# Substitutions in a minibinder against an N-acetyltransferase domain-containing protein

The target is an N-acetyltransferase domain-containing protein from Pseudomonadota.

Target sequence: MTPPNTQTAVVHDAANHRFTTHVDGYEGYVEYDMDGDVLVILHTIVPAEIGGRGIGAALTAAVLRHAREHALKIRPVCSYASAYMKRHPEYADLLAPGVSDLG

Starting binder sequence: SAAEEIIRLVEGREVSVRLVADLANEELGKYGLPDYEVVREALDEGKVDEARELLVLIARQESRSPEVARIERRAARRVLERLRAQ

Predicted structure:
Amino acid sequence: MTPPNTQTAVVHDAANHRFTTHVDGYEGYVEYDMDGDVLVILHTIVPAEIGGRGIGAALTAAVLRHAREHALKIRPVCSYASAYMKRHPEYADLLAPGVSDLG
Amino acid sequence: SAAEEIIRLVEGREVSVRLVADLANEELGKYGLPDYEVVREALDEGKVDEARELLVLIARQESRSPEVARIERRAARRVLERLRAQ
């Protein structure tokens, strides 16, 4: 039995289309939608109380690992996710066709 | 728009990329939006040109969500006002 990673553990709440984490009593999350086999990252929310600690990165990384594990593609509509993937080209293969048109 | 003016100031090197990022993170942070944190991260690595490009990229984007788009526009206006008060 593997103990959970208590500070940056990201939970996939599939019923609500969210990846969530709880830090210091605050909730950060990524909200997404599904368009076939494309996971559309809609919002990244990190309360100011836990900002600047890499929570947005941890959430986004968890989403991308999930997509890779489940053969999904990513459409990063959220500007945080778009910028994150630009800084992390190791995930470029996950980009859904047509993502370069972010307008 | 306020976002277009901020971009013009940043590309023209008329304002500090760090100052803009700090103000944007503060204003958007009120709504839990961490968008400009990647800009601060690039700055902390000493990558000022990358940070500027990221800032421009983020400021140019508009959310498909009307509620988030309104928040983004309000935050841009507040950042511009605070830049002008410097």

All structures and changes in binding described here are computational predictions, not laboratory measurements.

## p.Leu33Thr

The loop substitution p.Leu33Thr is disfavored by the calculation relative to the starting design, which serves as the baseline. Binder Leu33 only grazes target Thr44 and Ile45, yet with threonine the complex cannot be modelled reliably. A short, polar, beta-branched side chain may support this loop less well than leucine does. Leu33 stays.

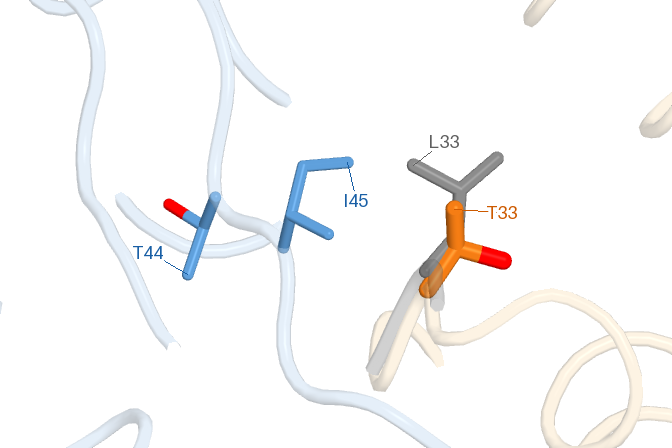
The p.Leu33Thr site, with the old side chain in gray, the new one in orange, and target Thr44 and Ile45 in blue. The close-ups each come from a single predicted structure, whose polar contacts are dashed; a bond that most other predictions lack is treated as absent in the text.

## p.Ile58Tyr

Predicted affinity falls with p.Ile58Tyr, in helix 4. Binder Ile58 rests against Ala83 on a target helix, whereas the tyrosine candidate has no dependable placement. Alanine lets a partner approach closely, so a large aromatic ring plausibly lacks room here. The baseline keeps isoleucine.

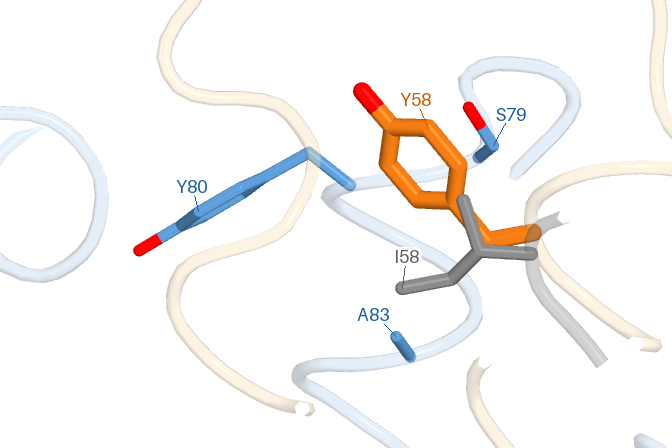
Binder p.Ile58Tyr beside target Ser79, Tyr80 and Ala83.

## p.Glu37Phe

In helix 3, p.Glu37Phe is expected to hurt binding and is not kept. Binder Glu37 hydrogen-bonds to the backbone of target Gly52, which a phenylalanine side chain cannot do. The new complex is too uncertain to inspect, but losing a charged, polar group beside this target loop is a possible cause.

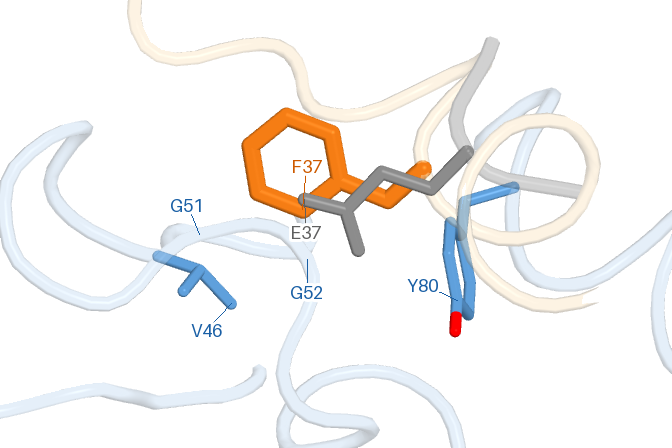
Binder p.Glu37Phe with target Val46, Gly51, Gly52 and Tyr80.

## p.Tyr31Phe

The helix 2 substitution p.Tyr31Phe scores about level with the baseline. Either ring makes only marginal contact with target Ile45, so the tyrosine hydroxyl appears to contribute little to the interface. The binder retains Tyr31.

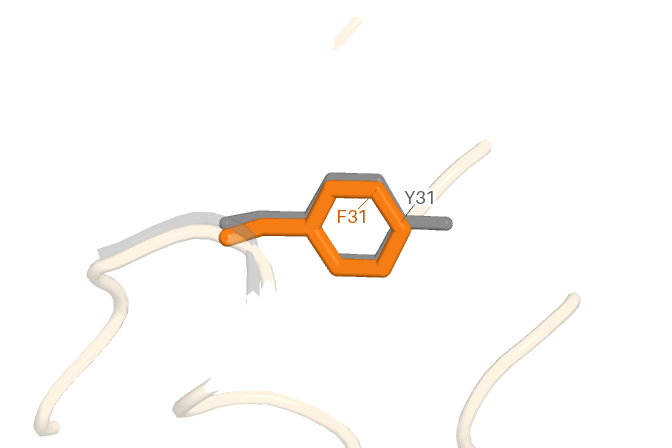
Binder p.Tyr31Phe, with no target residue near enough to be drawn.

## p.Leu33Asp, p.Leu54Arg and p.Ile58Thr

Combining p.Leu33Asp in the loop with p.Leu54Arg and p.Ile58Thr in helix 4 is expected to reduce affinity. In the baseline, Leu33 skims target Thr44 and Ile45, Leu54 lies against target Arg87, and Ile58 meets target Ala83. The candidate yields no trustworthy bound structure and is dropped.

All three substitutions replace hydrophobic side chains with polar ones, and one would put a positive charge near target Arg87. Any of them could be responsible.

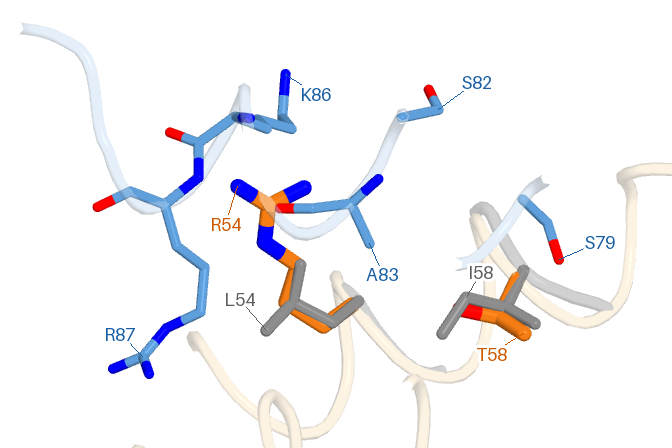
Binder p.Leu54Arg and p.Ile58Thr, overlaid on the earlier design's pose, with target Ser79, Ser82, Ala83, Lys86 and Arg87.

## p.Gly29Tyr

Predicted affinity rises sharply with p.Gly29Tyr, in helix 2. Glycine hardly reaches target Ala48, while the tyrosine settles against Val46, Ala48 and Gly51 of the target loop. The likely benefit is that a broad ring covers surface that glycine leaves open.

Elsewhere, binder Val38 gains contact with target Ala83, and binder Leu54 with target Ala83 and Lys86, so a better overall seating may contribute too. The hydrogen bond from binder Glu37 to target Gly52 disappears, which suggests that it is dispensable. This candidate becomes the baseline.

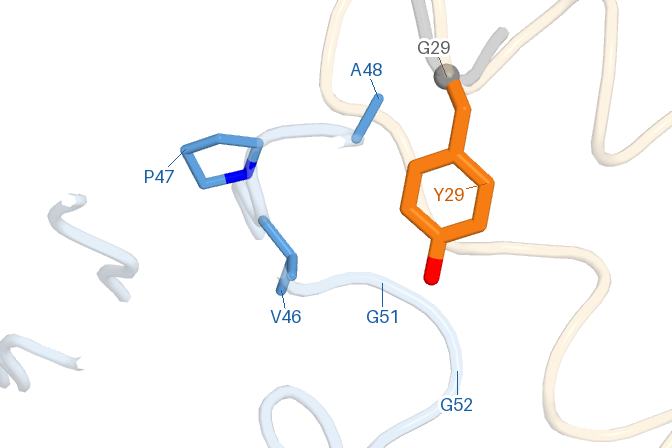
Binder p.Gly29Tyr with target Val46, Pro47, Ala48, Gly51 and Gly52.

## p.Val38Trp, p.Glu45Met and p.Gln61Tyr

A candidate carrying p.Val38Trp and p.Glu45Met in helix 3, plus p.Gln61Tyr in a loop, scores far below the baseline and is discarded. Before the change, binder Val38 nestles among target Tyr80, Ala83 and Arg87, Glu45 forms a salt bridge with that arginine, and Gln61 leans on target Ser79.

No reliable arrangement emerges afterward. Crowding by the two new aromatic side chains and loss of the salt bridge are reasonable suspects, but their effects cannot be separated.

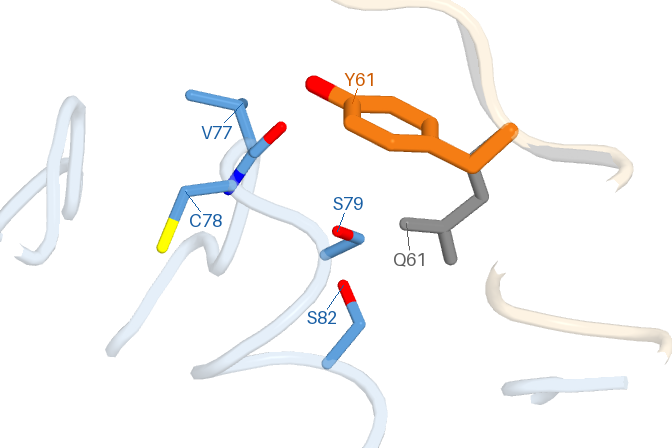
Binder p.Gln61Tyr, overlaid on the earlier design's pose, with target Val77, Cys78, Ser79 and Ser82.

## p.Gly32Tyr

The loop substitution p.Gly32Tyr is strongly disfavored by the calculation. Binder Gly32 makes a backbone-to-backbone hydrogen bond with target Val46. Tyrosine preserves it and adds packing against target Ile45, Val46 and Pro47, while binder Asp35 gains packing against target Ser79.

These contacts do not explain the decline. Glycine can adopt backbone angles that are costly for other residues, and this loop may depend on that freedom. Gly32 stays.

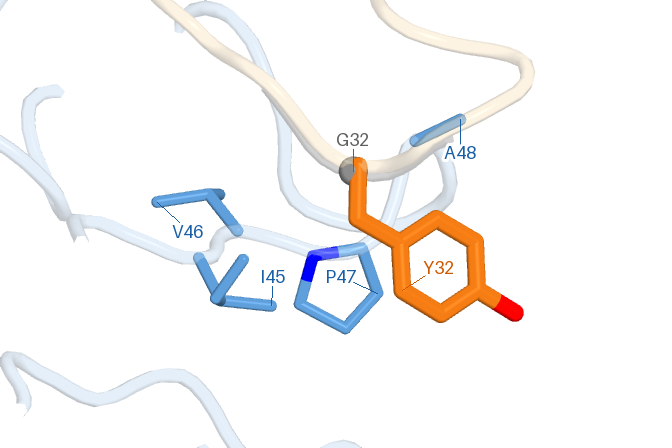
Binder p.Gly32Tyr beside target Ile45, Val46, Pro47 and Ala48.

## p.Gly32Leu

At the same position, p.Gly32Leu is expected to reduce affinity greatly. The binder's placement becomes uncertain, so the fate of the backbone bond to target Val46 is unknown. An aliphatic side chain fares poorly just as an aromatic one does, pointing to the loss of glycine as the common problem. The baseline is unchanged.

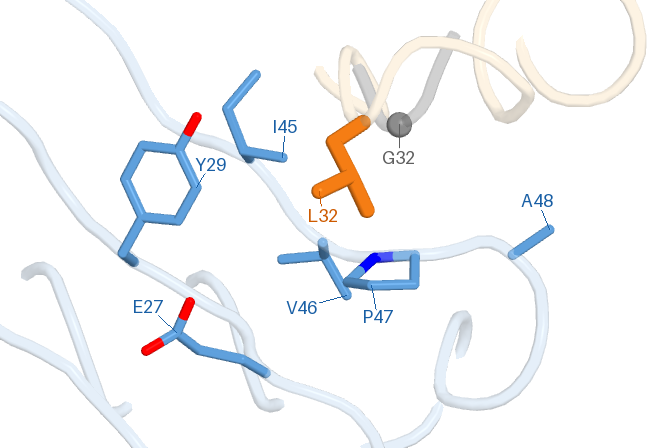
Binder p.Gly32Leu, overlaid on the earlier design's pose, with target residues including Ile45, Val46, Pro47 and Ala48.

## p.Tyr29Arg

With p.Tyr29Arg in helix 2, predicted affinity falls steeply. Binder Tyr29 covers target Val46, Ala48 and Gly51, and the arginine candidate gives no credible complex. Size alone is apparently insufficient: these small, nonpolar target residues probably suit a flat ring better than a flexible, charged chain. Tyr29 is retained.

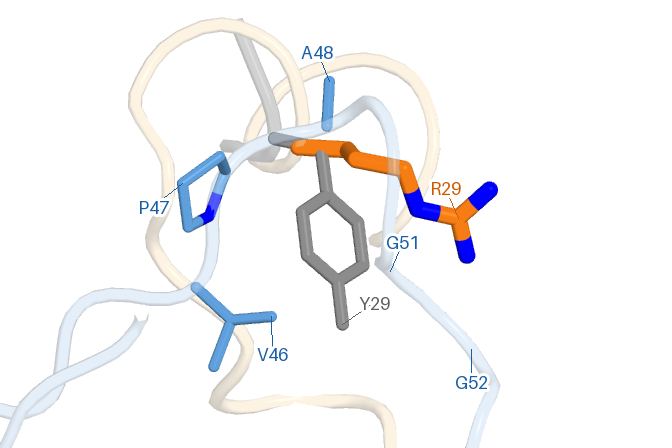
Binder p.Tyr29Arg with target Val46, Pro47, Ala48, Gly51 and Gly52.

## p.Asp35His

In helix 3, p.Asp35His is expected to enhance affinity. Binder Asp35 hydrogen-bonds to target Ser79 and rests against target Tyr80, whereas histidine packs against Ser79. That serine also gains a hydrogen bond from binder Gln61 and loses its packing with binder Gln61 and Ile58.

A largely neutral ring may be cheaper to shield from water than a carboxylate, although the rearranged contacts leave the cause open. His35 joins Tyr29 in the baseline.

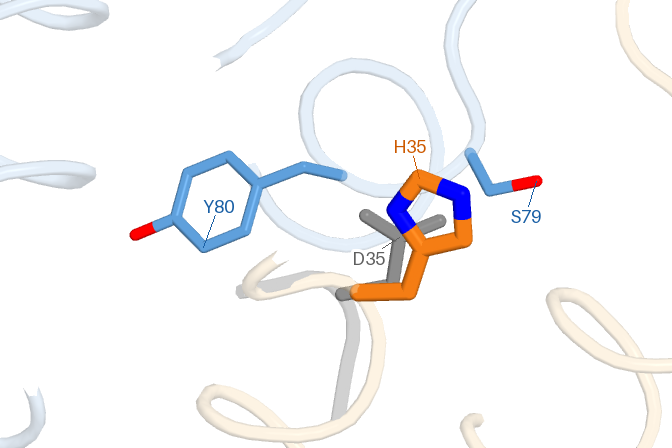
Binder p.Asp35His next to target Ser79 and Tyr80.

## p.Glu72Gln

The helix 5 substitution p.Glu72Gln scores far below the baseline and is not carried forward. Both side chains only brush target Ser79, but others shift around it. Binder His35 loses its packing there, Ile58 and Gln61 regain theirs, and Gln61 trades its hydrogen bond to Ser79 for one to the backbone of target Pro76.

Direct contact at position 72 cannot account for so large an effect. Its charge may help organize neighboring binder residues.

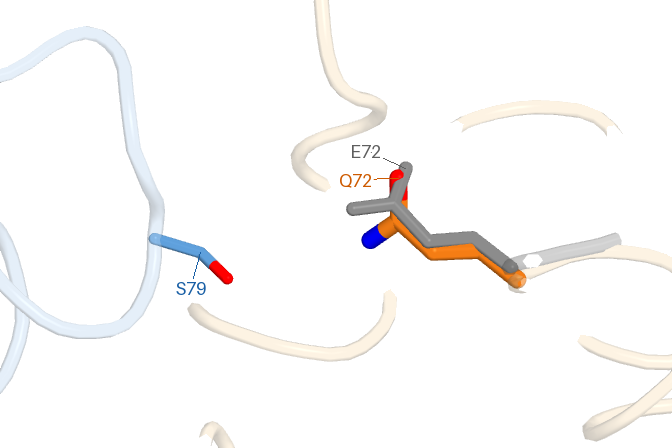
Binder p.Glu72Gln with target Ser79.

## p.Glu37Gln

Removing a charge from helix 3 with p.Glu37Gln is expected to hurt binding. Binder Glu37 now lies at the fringe of target Gly52 and Tyr80. Glutamine keeps only the faint Gly52 contact, and binder Ile58 gains packing against target Ser79.

Those small changes explain little. Since both glutamine and phenylalanine are disfavored here, the negative charge may be what matters. The baseline stands.

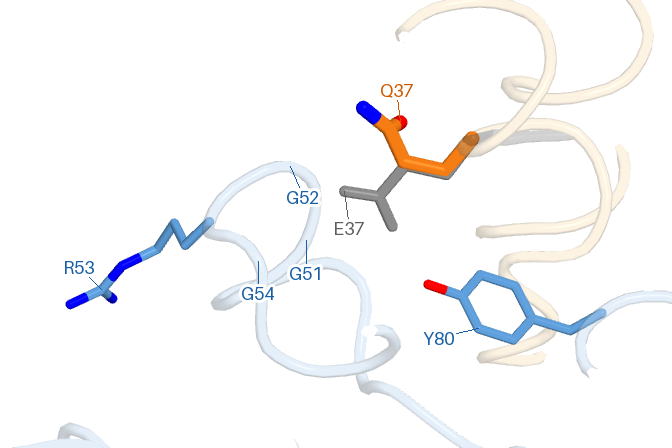
Binder p.Glu37Gln with target Gly51, Gly52, Arg53, Gly54 and Tyr80.

## p.Ala42Lys, p.Ile58Leu and p.Glu72Val

Together, p.Ala42Lys, p.Ile58Leu and p.Glu72Val, in helices 3, 4 and 5 respectively, are heavily disfavored by the calculation. In the baseline, Ala42 contacts target Arg87, Ile58 sits against target Ala83, and Glu72 just reaches target Ser79.

The candidate cannot be placed on the target with confidence. Lysine could repel Arg87, leucine changes the shape facing Ala83, and valine removes the same charge as p.Glu72Gln. None can be singled out, and none is kept.

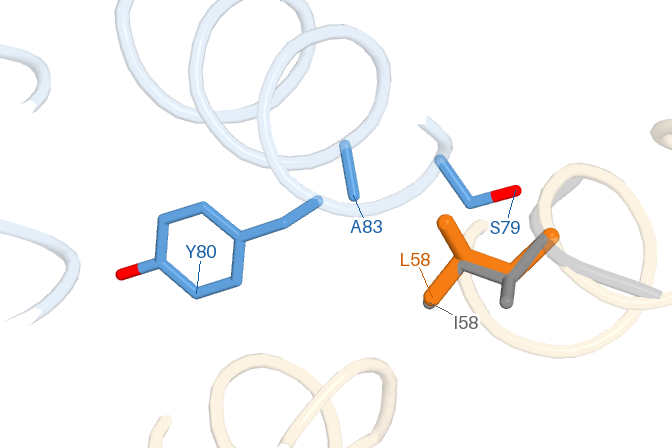
Binder p.Ile58Leu, overlaid on the earlier design's pose, with target Ser79, Tyr80 and Ala83.

## p.Glu37Asp, p.Glu53Asp and p.Val68Ile

Together, p.Glu37Asp, p.Glu53Asp and p.Val68Ile, in helices 3, 4 and 5 respectively, are favored by the calculation. The shortened acids keep their charge and their light contacts, position 37 with target Gly52 and Tyr80, and position 53 with target Lys86. Binder Ile68 packs against target His43, which valine scarcely reaches. At target Ser79, binder Ile58 gains packing and Gln61 loses its hydrogen bond.

The added reach toward His43 is a plausible explanation, but no candidate tests it alone. All three substitutions enter the baseline.

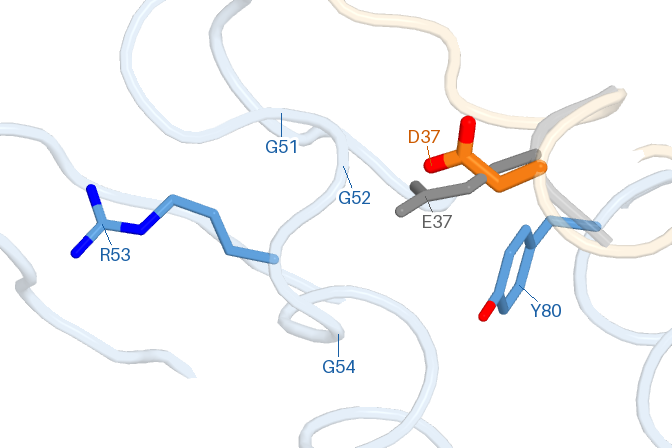
Binder p.Glu37Asp with target Gly51, Gly52, Arg53, Gly54 and Tyr80.

## p.Gln61His

Predicted affinity falls with the loop substitution p.Gln61His. Binder Gln61 hydrogen-bonds to target Ser82. Histidine instead bonds to target Ser79 and the Val77 backbone and lies against Cys78 and Ser79, while binder Ile58 loses its packing with Ser79.

The longer list of contacts evidently does not compensate. Flexible glutamine may fit this polar spot with less disturbance to its neighbors, and it remains in the baseline.

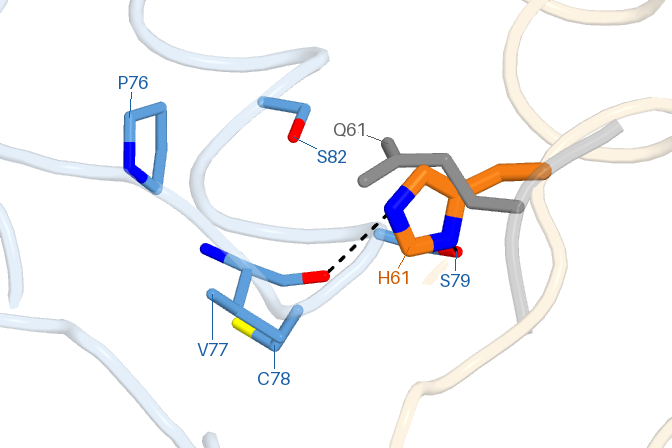
Binder p.Gln61His among target Pro76, Val77, Cys78, Ser79 and Ser82.

## p.Gly32Val

Back in the loop after helix 2, p.Gly32Val is expected to hurt binding severely. The backbone bond to target Val46 survives, and valine adds contacts with target Ile45, Val46 and Pro47. Binder Tyr29 also reaches target Pro47, and binder Gln61 gains a hydrogen bond to target Ser79.

Again, the contacts fail to explain the result. Backbone strain on replacing glycine would fit the tyrosine, leucine and valine candidates alike. Gly32 is kept.

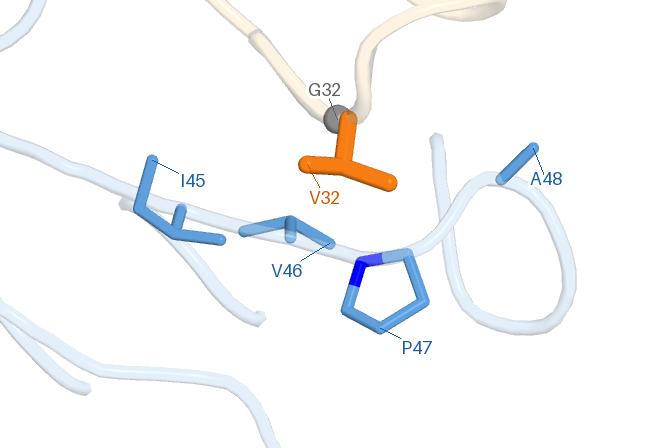
Binder p.Gly32Val beside target Ile45, Val46, Pro47 and Ala48.

## p.Ala42Val

The helix 3 candidate p.Ala42Val scores below the baseline. Binder Ala42 now touches target Arg87 only lightly. Valine presses against that arginine, but binder Leu54 loses its own packing there. The extra bulk may displace a more useful interaction, and alanine stays.

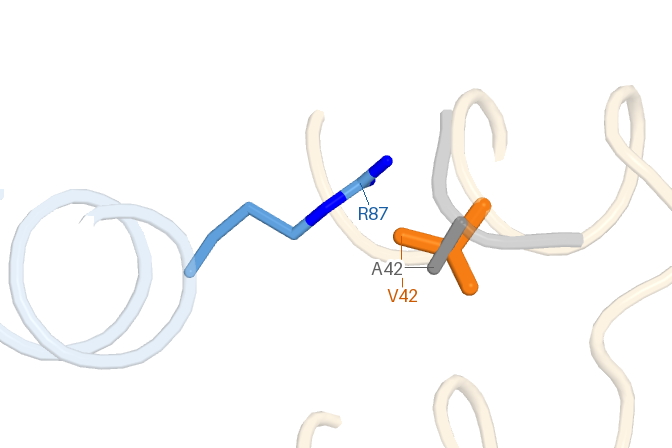
Binder p.Ala42Val next to target Arg87.

## p.Leu33Met

The loop substitution p.Leu33Met leaves predicted affinity essentially unchanged. Both side chains make glancing contact with target Thr44, Ile45 and Val46, and the comparison with threonine suggests that a longer hydrophobic residue suits this position. Binder Ile68 loses its packing against target His43 at no evident cost, a reason for caution in crediting that contact. The baseline keeps Leu33.

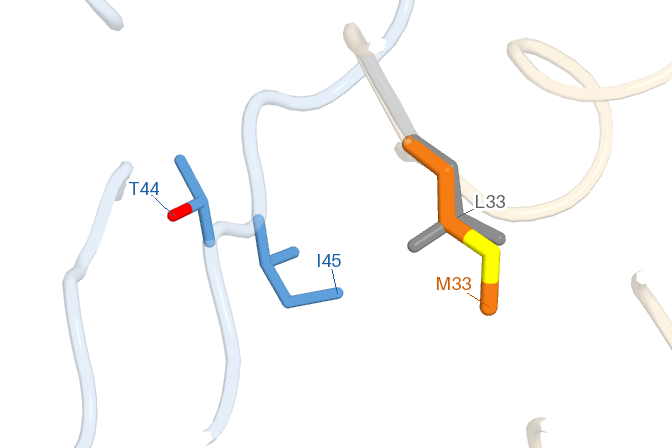
Binder p.Leu33Met with target Thr44 and Ile45.

## The final design

The best design carries p.Gly29Tyr, p.Asp35His, p.Glu37Asp, p.Glu53Asp and p.Val68Ile. It scores far above the starting design, and its interface is predicted with confidence.

Final binder sequence: SAAEEIIRLVEGREVSVRLVADLANEELYKYGLPHYDVVREALDEGKVDEARDLLVLIARQESRSPEIARIERRAARRVLERLRAQ

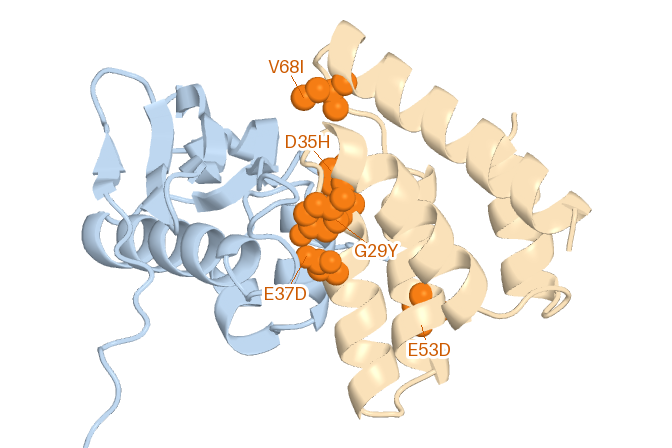
The whole final complex, with the target in pale blue, the binder in pale orange, and side chains that differ from the start as orange spheres.

## What this target wants from a binder

Along the target stretch from Thr44 to Gly51, the predictions favor tyrosine at binder position 29, the source of the largest gain, and glycine at 32, whose backbone bonds to target Val46. Binder Pro34 sits against target Thr44, Val46 and Tyr80, though no candidate varies it. Leucine or methionine serves at position 33, and tyrosine or phenylalanine at 31.

On the target helix from Ser79 to Arg87, the modelled interface rests on aliphatic side chains at binder positions 38, 54, 57 and 58, gathered around target Ala83. Binder Glu45 and Glu50 form salt bridges with target Arg87, beside which a small Ala42 is preferred to valine. Near target Ser79 and Ser82, the calculation favors binder His35 and Gln61. Binder Arg64 and Ile68 extend the interface to target Val77 and His43, with their individual value unresolved. Acidic residues are favored at binder positions 37 and 72 despite little direct contact.

The predictions argue against replacing binder Gly32, putting arginine at 29 or tyrosine at 58, and neutralizing 37 or 72. Positive charges facing target Arg87 also look unfavorable, although that evidence comes only from combined substitutions. Added contacts alone are a poor guide here: the predictions reward covering open target surface, and tend to penalize bulk that replaces the loop glycine or displaces existing packing.